Tuning a nanobody against a Bacteroidota LuxR-type helix-turn-helix protein

The starting design was a 122-residue nanobody, modelled with its CDR2 against a hydrophobic patch on an HTH LuxR-type domain-containing protein from Bacteroidota. All structures and binding outcomes here are computational predictions, and none comes from an assay.

Target, possibly one domain of the protein: MIEQNFVQDKDWDDFRQIFEQVHQDFFQRLQRNSQDLTPSDLRLASLIRLNIPSKDIAVVLGISPDSLRIARYRLRKKLGMTQGDSLSHFIGSL

Starting nanobody: QVQLVESGGGLVQAGGSLRLSCAASGSVPVRAFYGWYRQAPGKQRELVAVIMGPFFMIYADSVEGRSTISSDNAKNTVYLQLSSLKPEDTAVYYCNATTDHQGLLLLKPLYWGQGTQVTVSS

Folding the sequences together gives this model.
């Protein structure tokens, strides 16, 4: 009934369309803070916006927990955030 | 082909809780996304919550933190748990579904059931 995993790029396209219907202008507001955001950065930010626990985000993206830590660190840097700032709070406030 | 029946609505005091159910029958697609919608009197129908898998639940800002969408695949049923209800949550609530290759149908549902009325008194 409910799909367990995203397995193809089309799944991400469908997710993005529905995500943007609910969270209108989210990616525009996010990109206002950085013009270097890659598609992977946008996917990560959207999963953080949904309050998905980090371990489940790693599963969805098919990466290790250490790789997710690195991806989150890079996203913070692109957004101009310091180590003390909450990435989840910033993304949730957009 | 697929029939979706909403239930669980009713009259509830502000601050109360309700669990809405969306029972699917017929030829349920292997990959389906389910949405809950609502329409208040004099307003357009709006998307409330979407479930797209065990990790993916999307909530409208108006209900985020006060709602939980979930599924029971054994019963082909999707639930919307509403808590801390406010009078502005008063509406007819509808569920709808789409297939994995027709994701746009969840954004623009082609057919609606009767829905289930939620009325929140002050």

Numbering runs sequentially along each chain, without an antibody scheme. The binder's V50, M52, F55, F56 and I58 covered a patch that included the target's F6, F15, I18, F19, V22, L50, V59 and V60. CDR1 lay by the target's N-terminus, with binder R31 forming a salt bridge to target D11. In the framework, D61 and E64 paired with target R49. Each mutant was made from the best design so far, the incumbent, and compared with it. Changes always refer to the binder.

P29N/R31E, both in CDR1, was expected to reduce affinity. P29 had only grazed target M1, while R31 had paired with D11. Glutamate there would set acid against acid, a plausible cost, but the mutant could not be placed reliably on the target, so its contacts were unknown.

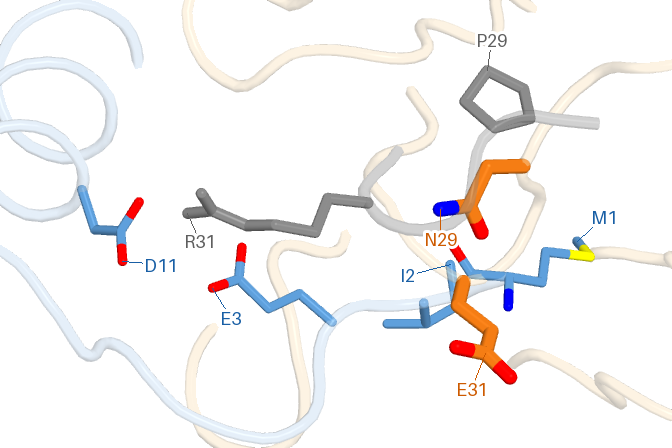
R31E and P29N laid onto the earlier pose near target M1, I2, E3 and D11, with old side chains gray, new ones orange and target residues blue. Throughout, dashed lines are the polar contacts of just the one model drawn; some don't hold up in repeat predictions, and the text doesn't count them.

G53Y/H101W came out behind in the prediction. G53 in CDR2 had brushed target I2 and E3, and H101 in CDR3 had no stable contact. Replacing glycine with tyrosine may have crowded or strained CDR2, though the uncertain binding mode left either change suspect.

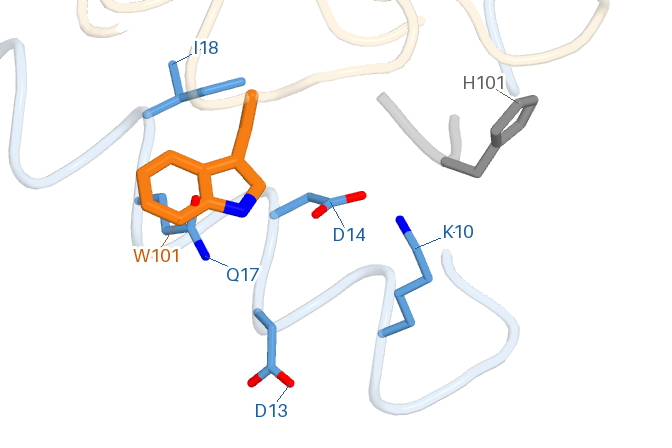
H101W laid onto the earlier pose near target K10, D14, Q17 and I18.

For I58V/L106M, the predicted effect was negative, and no dependable pose emerged. I58 in CDR2 had nestled among target F15, I18, F19, V22 and L50, whereas L106 in CDR3 had no lasting contact. Valine is one carbon shorter and may have underfilled that pocket.

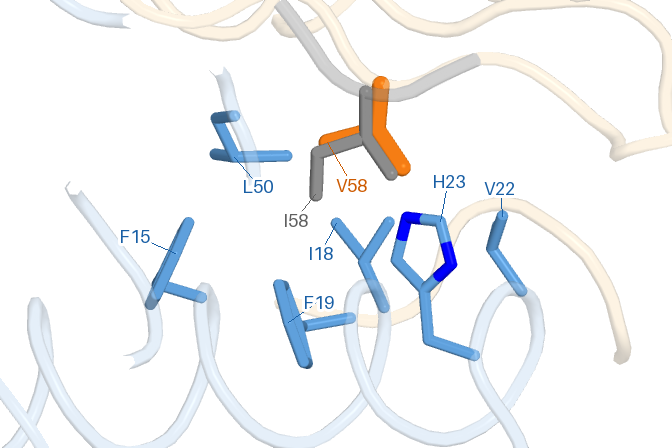
I58V with target F15, I18, F19, V22 and L50.

V28S/Y34F was expected to hurt. Both CDR1 residues had rested against target M1. Serine gave up hydrophobic surface and phenylalanine gave up a hydroxyl, but without a trustworthy pose it was unclear which mattered.

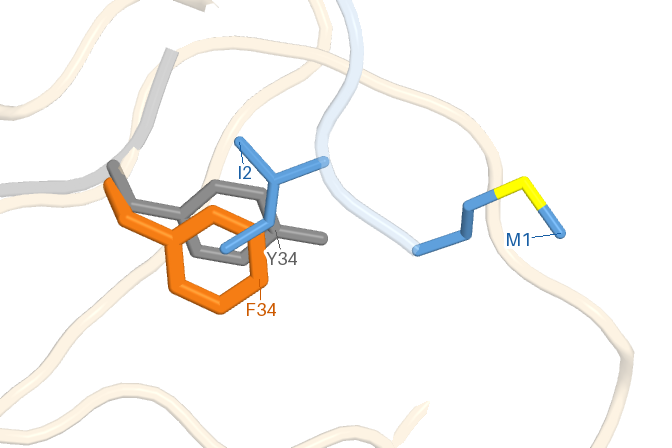
Y34F beside target M1 and I2.

F55K/G103Y fell far behind in the prediction and had no settled position on the target. F55 had covered target D56, V59 and V60, while G103 in CDR3 had made no consistent contact. Lysine might seem a partner for D56, but its charge probably suited the two valines poorly. The added tyrosine could also have contributed.

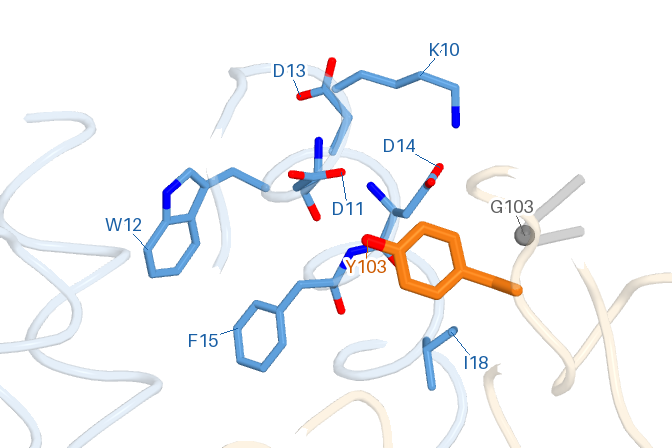
G103Y laid onto the earlier pose near target D11, D14, F15 and I18.

R31Q/I58P was expected to reduce affinity sharply. Glutamine lacks the charge that had paired with target D11, and proline could both underfill the pocket around target F19 and disturb the binder's backbone. These were chemical inferences, since the modelled complex was unreliable.

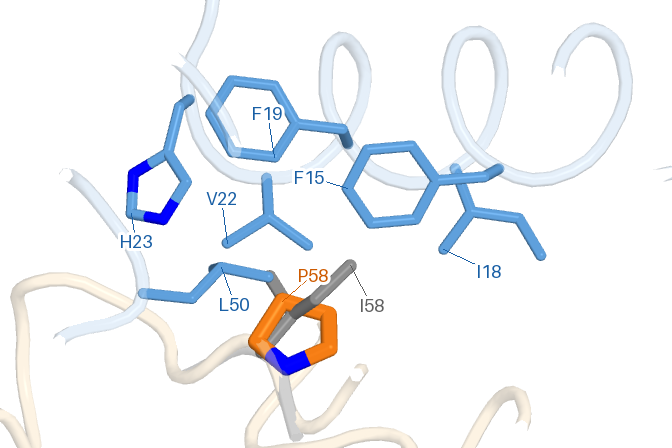
I58P laid onto the earlier pose among target F15, I18, F19, V22 and L50.

With A32F/I58E, the predicted effect was strongly negative, and the docking was again uncertain. A32 in CDR1 had just reached target M1. Glutamate at 58 would bring a charge into the greasy pocket that isoleucine had filled, the likelier problem, although the bulk at 32 was not tested separately.

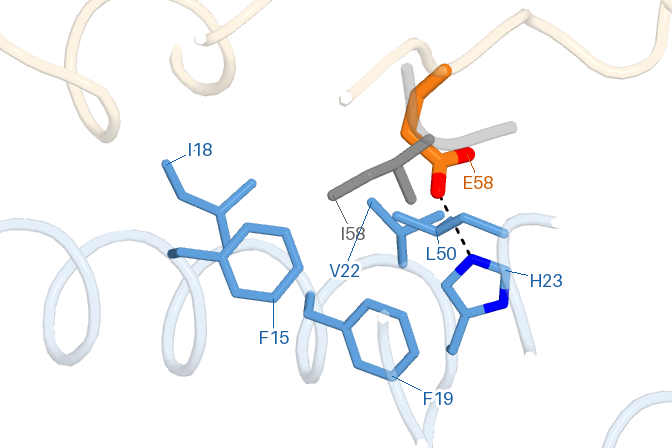
I58E among target F15, I18, F19, V22 and L50.

R31H/D100N came out behind in the prediction, with no convincing pose. D100 in CDR3 had been at the fringe of target K10 and D14. Histidine is shorter than arginine and mostly neutral, so it probably could not keep the salt bridge to D11. Every replacement of R31 had fared poorly, though always alongside another change.

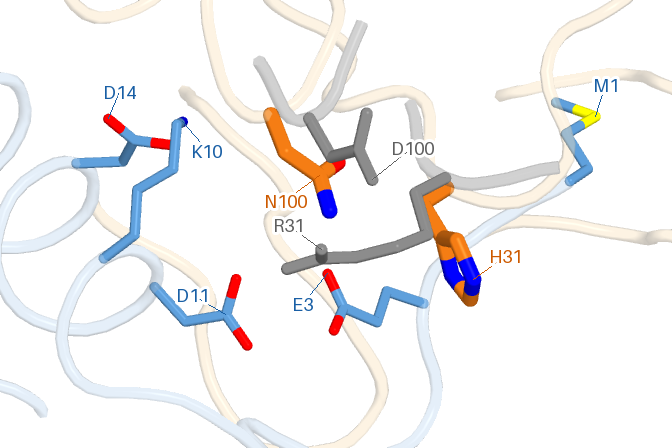
R31H and D100N laid onto the earlier pose near target K10, D11 and D14.

F56W/G103H was expected to hurt badly. F56 had sat among the target's F6, F15, L47 and V60, and G103 had held no contact. Tryptophan may have been too large for that recess, but the pose was too doubtful to show a clash or to clear the histidine.

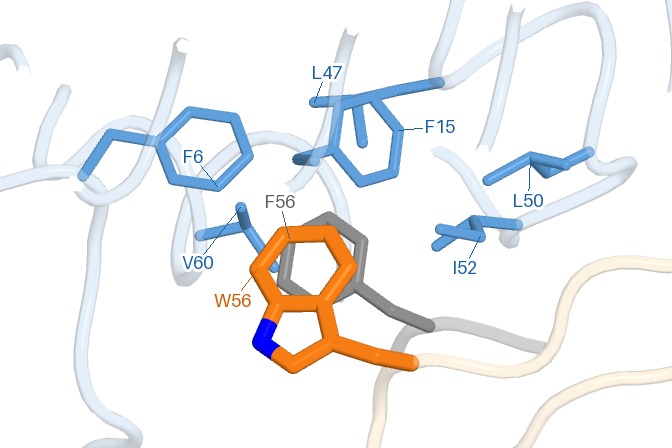
F56W among target F6, F15, L47 and V60.

F56I, on its own, was expected to enhance affinity greatly and became the incumbent. Isoleucine kept the contacts with target F6, F15 and V60 and gave up the one with target L47. Elsewhere, binder L106 settled against target I18, while binder D100 came close to the like-charged D11. A compact, branched side chain perhaps let CDR2 seat better than a ring did, which would also fit the tryptophan result. Reaching more of the target was evidently not what counted at this position.

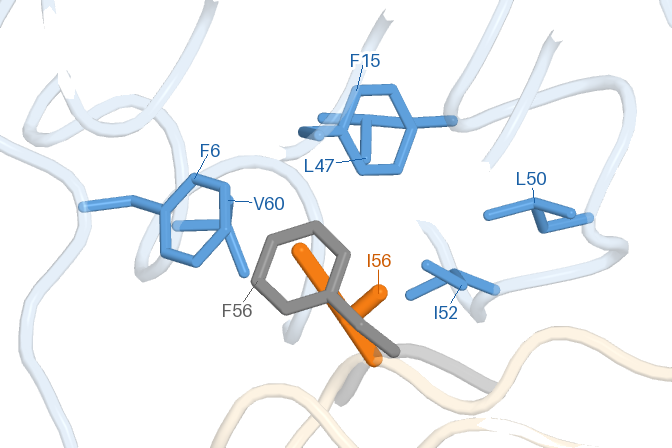
F56I among target F6, F15, L47 and V60.

F55M/Q102D made essentially no predicted difference and was not kept. Methionine lay against target D56, V59 and V60 just as phenylalanine had, suggesting that the site did not need a ring. Position 102 in CDR3 went from no stable contact to grazing target K10. Binder V78 also met target M1, and L104 met Q17, without any net benefit.

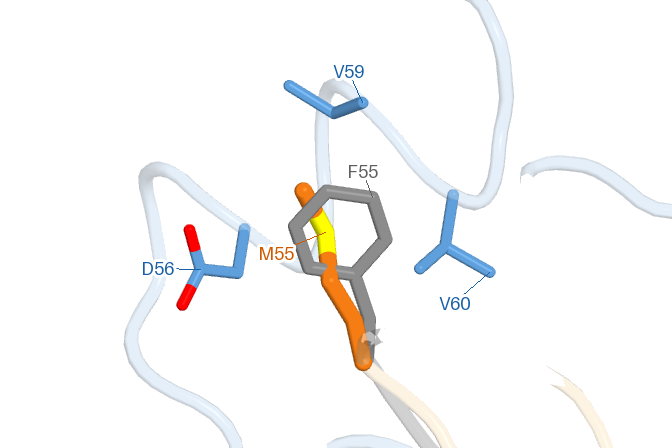
F55M against target D56, V59 and V60.

P54W/G103L came out far behind in the prediction. Proline at 54 in CDR2 had touched target E3, and tryptophan lay against I2 instead. Leucine at 103 packed against target D14 and I18, where glycine had only brushed D14 and Q17. Binder D61 gained a hydrogen bond to target H23, and D100 no longer sat near D11, but binder F55 lost target V59. Trading a rigid proline for a large ring may have shifted CDR2 enough to outweigh the gains.

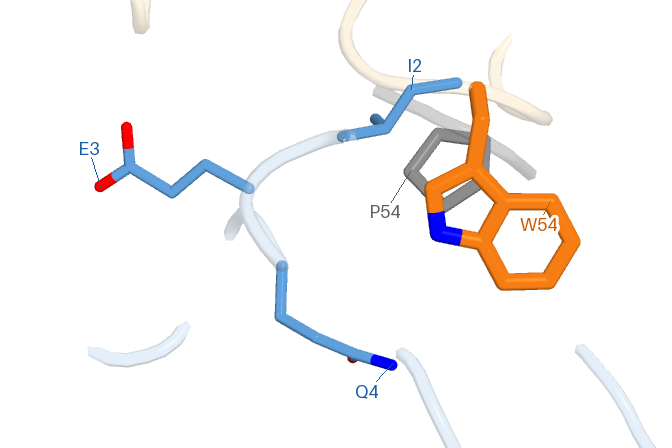
P54W beside target I2, E3 and Q4.

H101G/G103L was expected to help, and it took over as incumbent. H101 had skimmed target K10, and the glycine now skimmed D14 and I18, while L103 held no steady contact in this model. The binder's L47 lost target V22 and its L106 lost I18, but the unfavorable approach of D100 to D11 also disappeared. That relief, or a CDR3 relaxed by moving its glycine, might have helped, though the contacts explained little. Since G103L appeared in both mutants, P54W looked the likelier cause of the previous loss.

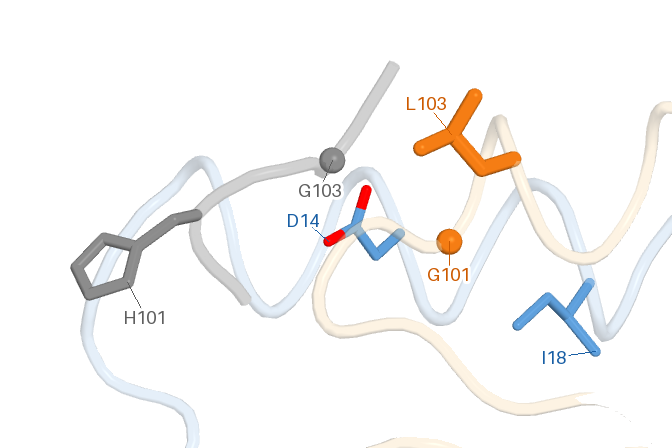
G103L and H101G near target D14 and I18, with the old binder laid onto the new pose.

For M52H/Q102T, the predicted effect was heavily negative. M52 had been tucked against target F6, F15 and I18, and histidine held none of them. Threonine at 102 brushed target D14 and Q17 much as glutamine had. Binder F33 picked up target I18, but R31 lost a contact with Q4 and P54 lost E3. The simplest reading was that a polar ring could not replace flexible, hydrophobic methionine in the core.

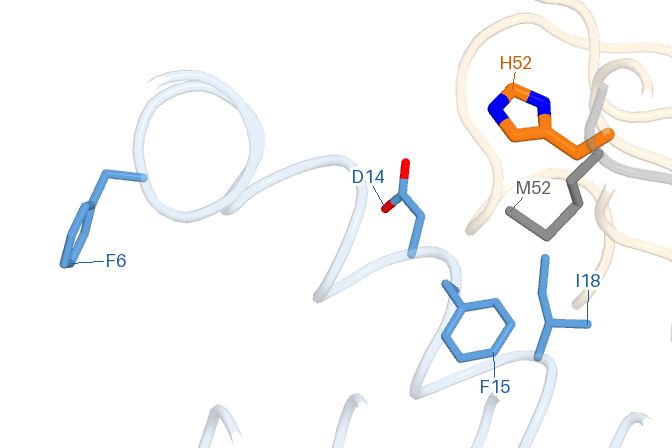
M52H with target F6, D14, F15 and I18.

The single change L106P was expected to reduce affinity. Leucine had no steady contact in the incumbent, and proline only grazed target Q21. The losses lay elsewhere: binder R31 left target Q4, P54 left E3, and E64 lost its salt bridge to R49. Proline may have reshaped CDR3 and tilted the binder, a reminder that a residue can matter without touching the target.

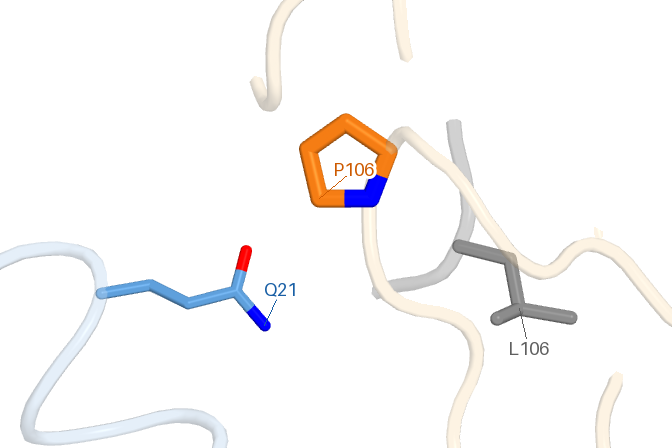
L106P beside target Q21.

F33Y/F55L came out ahead in the prediction and became the incumbent. F33 in CDR1 had leaned on target D14, whereas tyrosine had no stable contact. Leucine at 55 kept target D56, V59 and V60, and added both packing and a backbone hydrogen bond with Q4. Binder P54 also met Q4 as R31 left it, and binder L47 regained target V22. The smaller side chain may have let the target's N-terminal loop draw closer to CDR2, but neither change was tested alone.

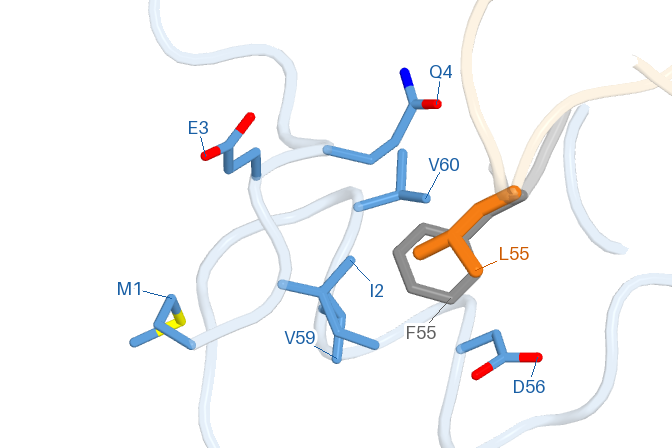
F55L with target Q4, D56, V59 and V60.

V30T left predicted affinity about the same and was not carried forward. Valine in CDR1 had made no steady contact, and with threonine the backbone hydrogen-bonded to that of target M1. Binder Y33 also reached target I18. A bond to a probably mobile chain end may simply have been worth little.

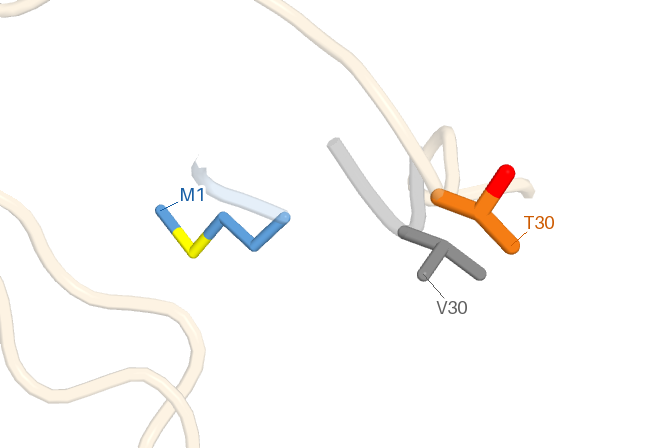
V30T beside target M1.

The best design overall carried F33Y/F55L/F56I/H101G/G103L. It came out far ahead of the start in the prediction, with a confidently modelled interface in which L103 did rest against target D14 and I18.

Final nanobody: QVQLVESGGGLVQAGGSLRLSCAASGSVPVRAYYGWYRQAPGKQRELVAVIMGPLIMIYADSVEGRSTISSDNAKNTVYLQLSSLKPEDTAVYYCNATTDGQLLLLLKPLYWGQGTQVTVSS

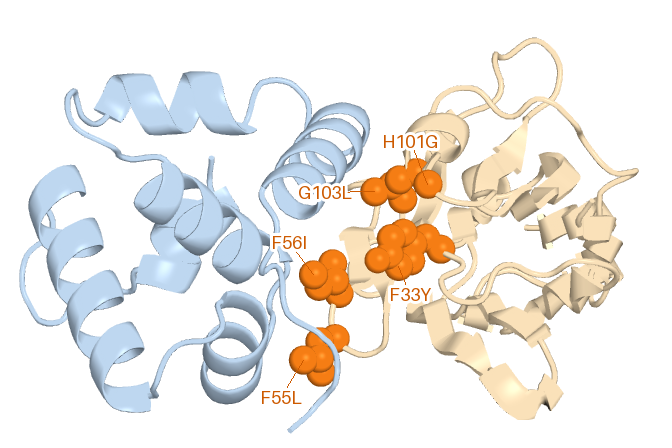
The whole final complex, with the target pale blue, the binder pale orange and side chains that differ from the start as orange spheres.

For this target, the predictions favored a hydrophobic, mostly aliphatic CDR2. The clearest evidence was for isoleucine at binder position 56, against target F6, F15 and V60. The favored design also had leucine at 55 over target V59 and V60, methionine at 52 against F15, and isoleucine at 58 in the pocket of F15, I18, F19, V22 and L50. Binder L47, V50, L103 and L107 extended the cover along the target helix bearing I18 and V22.

Around that core, the predictions favored keeping the polar anchors: binder R31 with target D11, and binder D61 and E64 with target R49. Backbone hydrogen bonds tied binder M52 and L55 to target Q4, and Y59 to H23.

They argued against charge at binder 55 or 58, shortening I58, histidine at 52, large rings at 53, 54 or 56, and replacing R31, although all of those came from paired changes. Proline at 106 was disfavored on its own, and extra contacts with target M1 brought no predicted gain.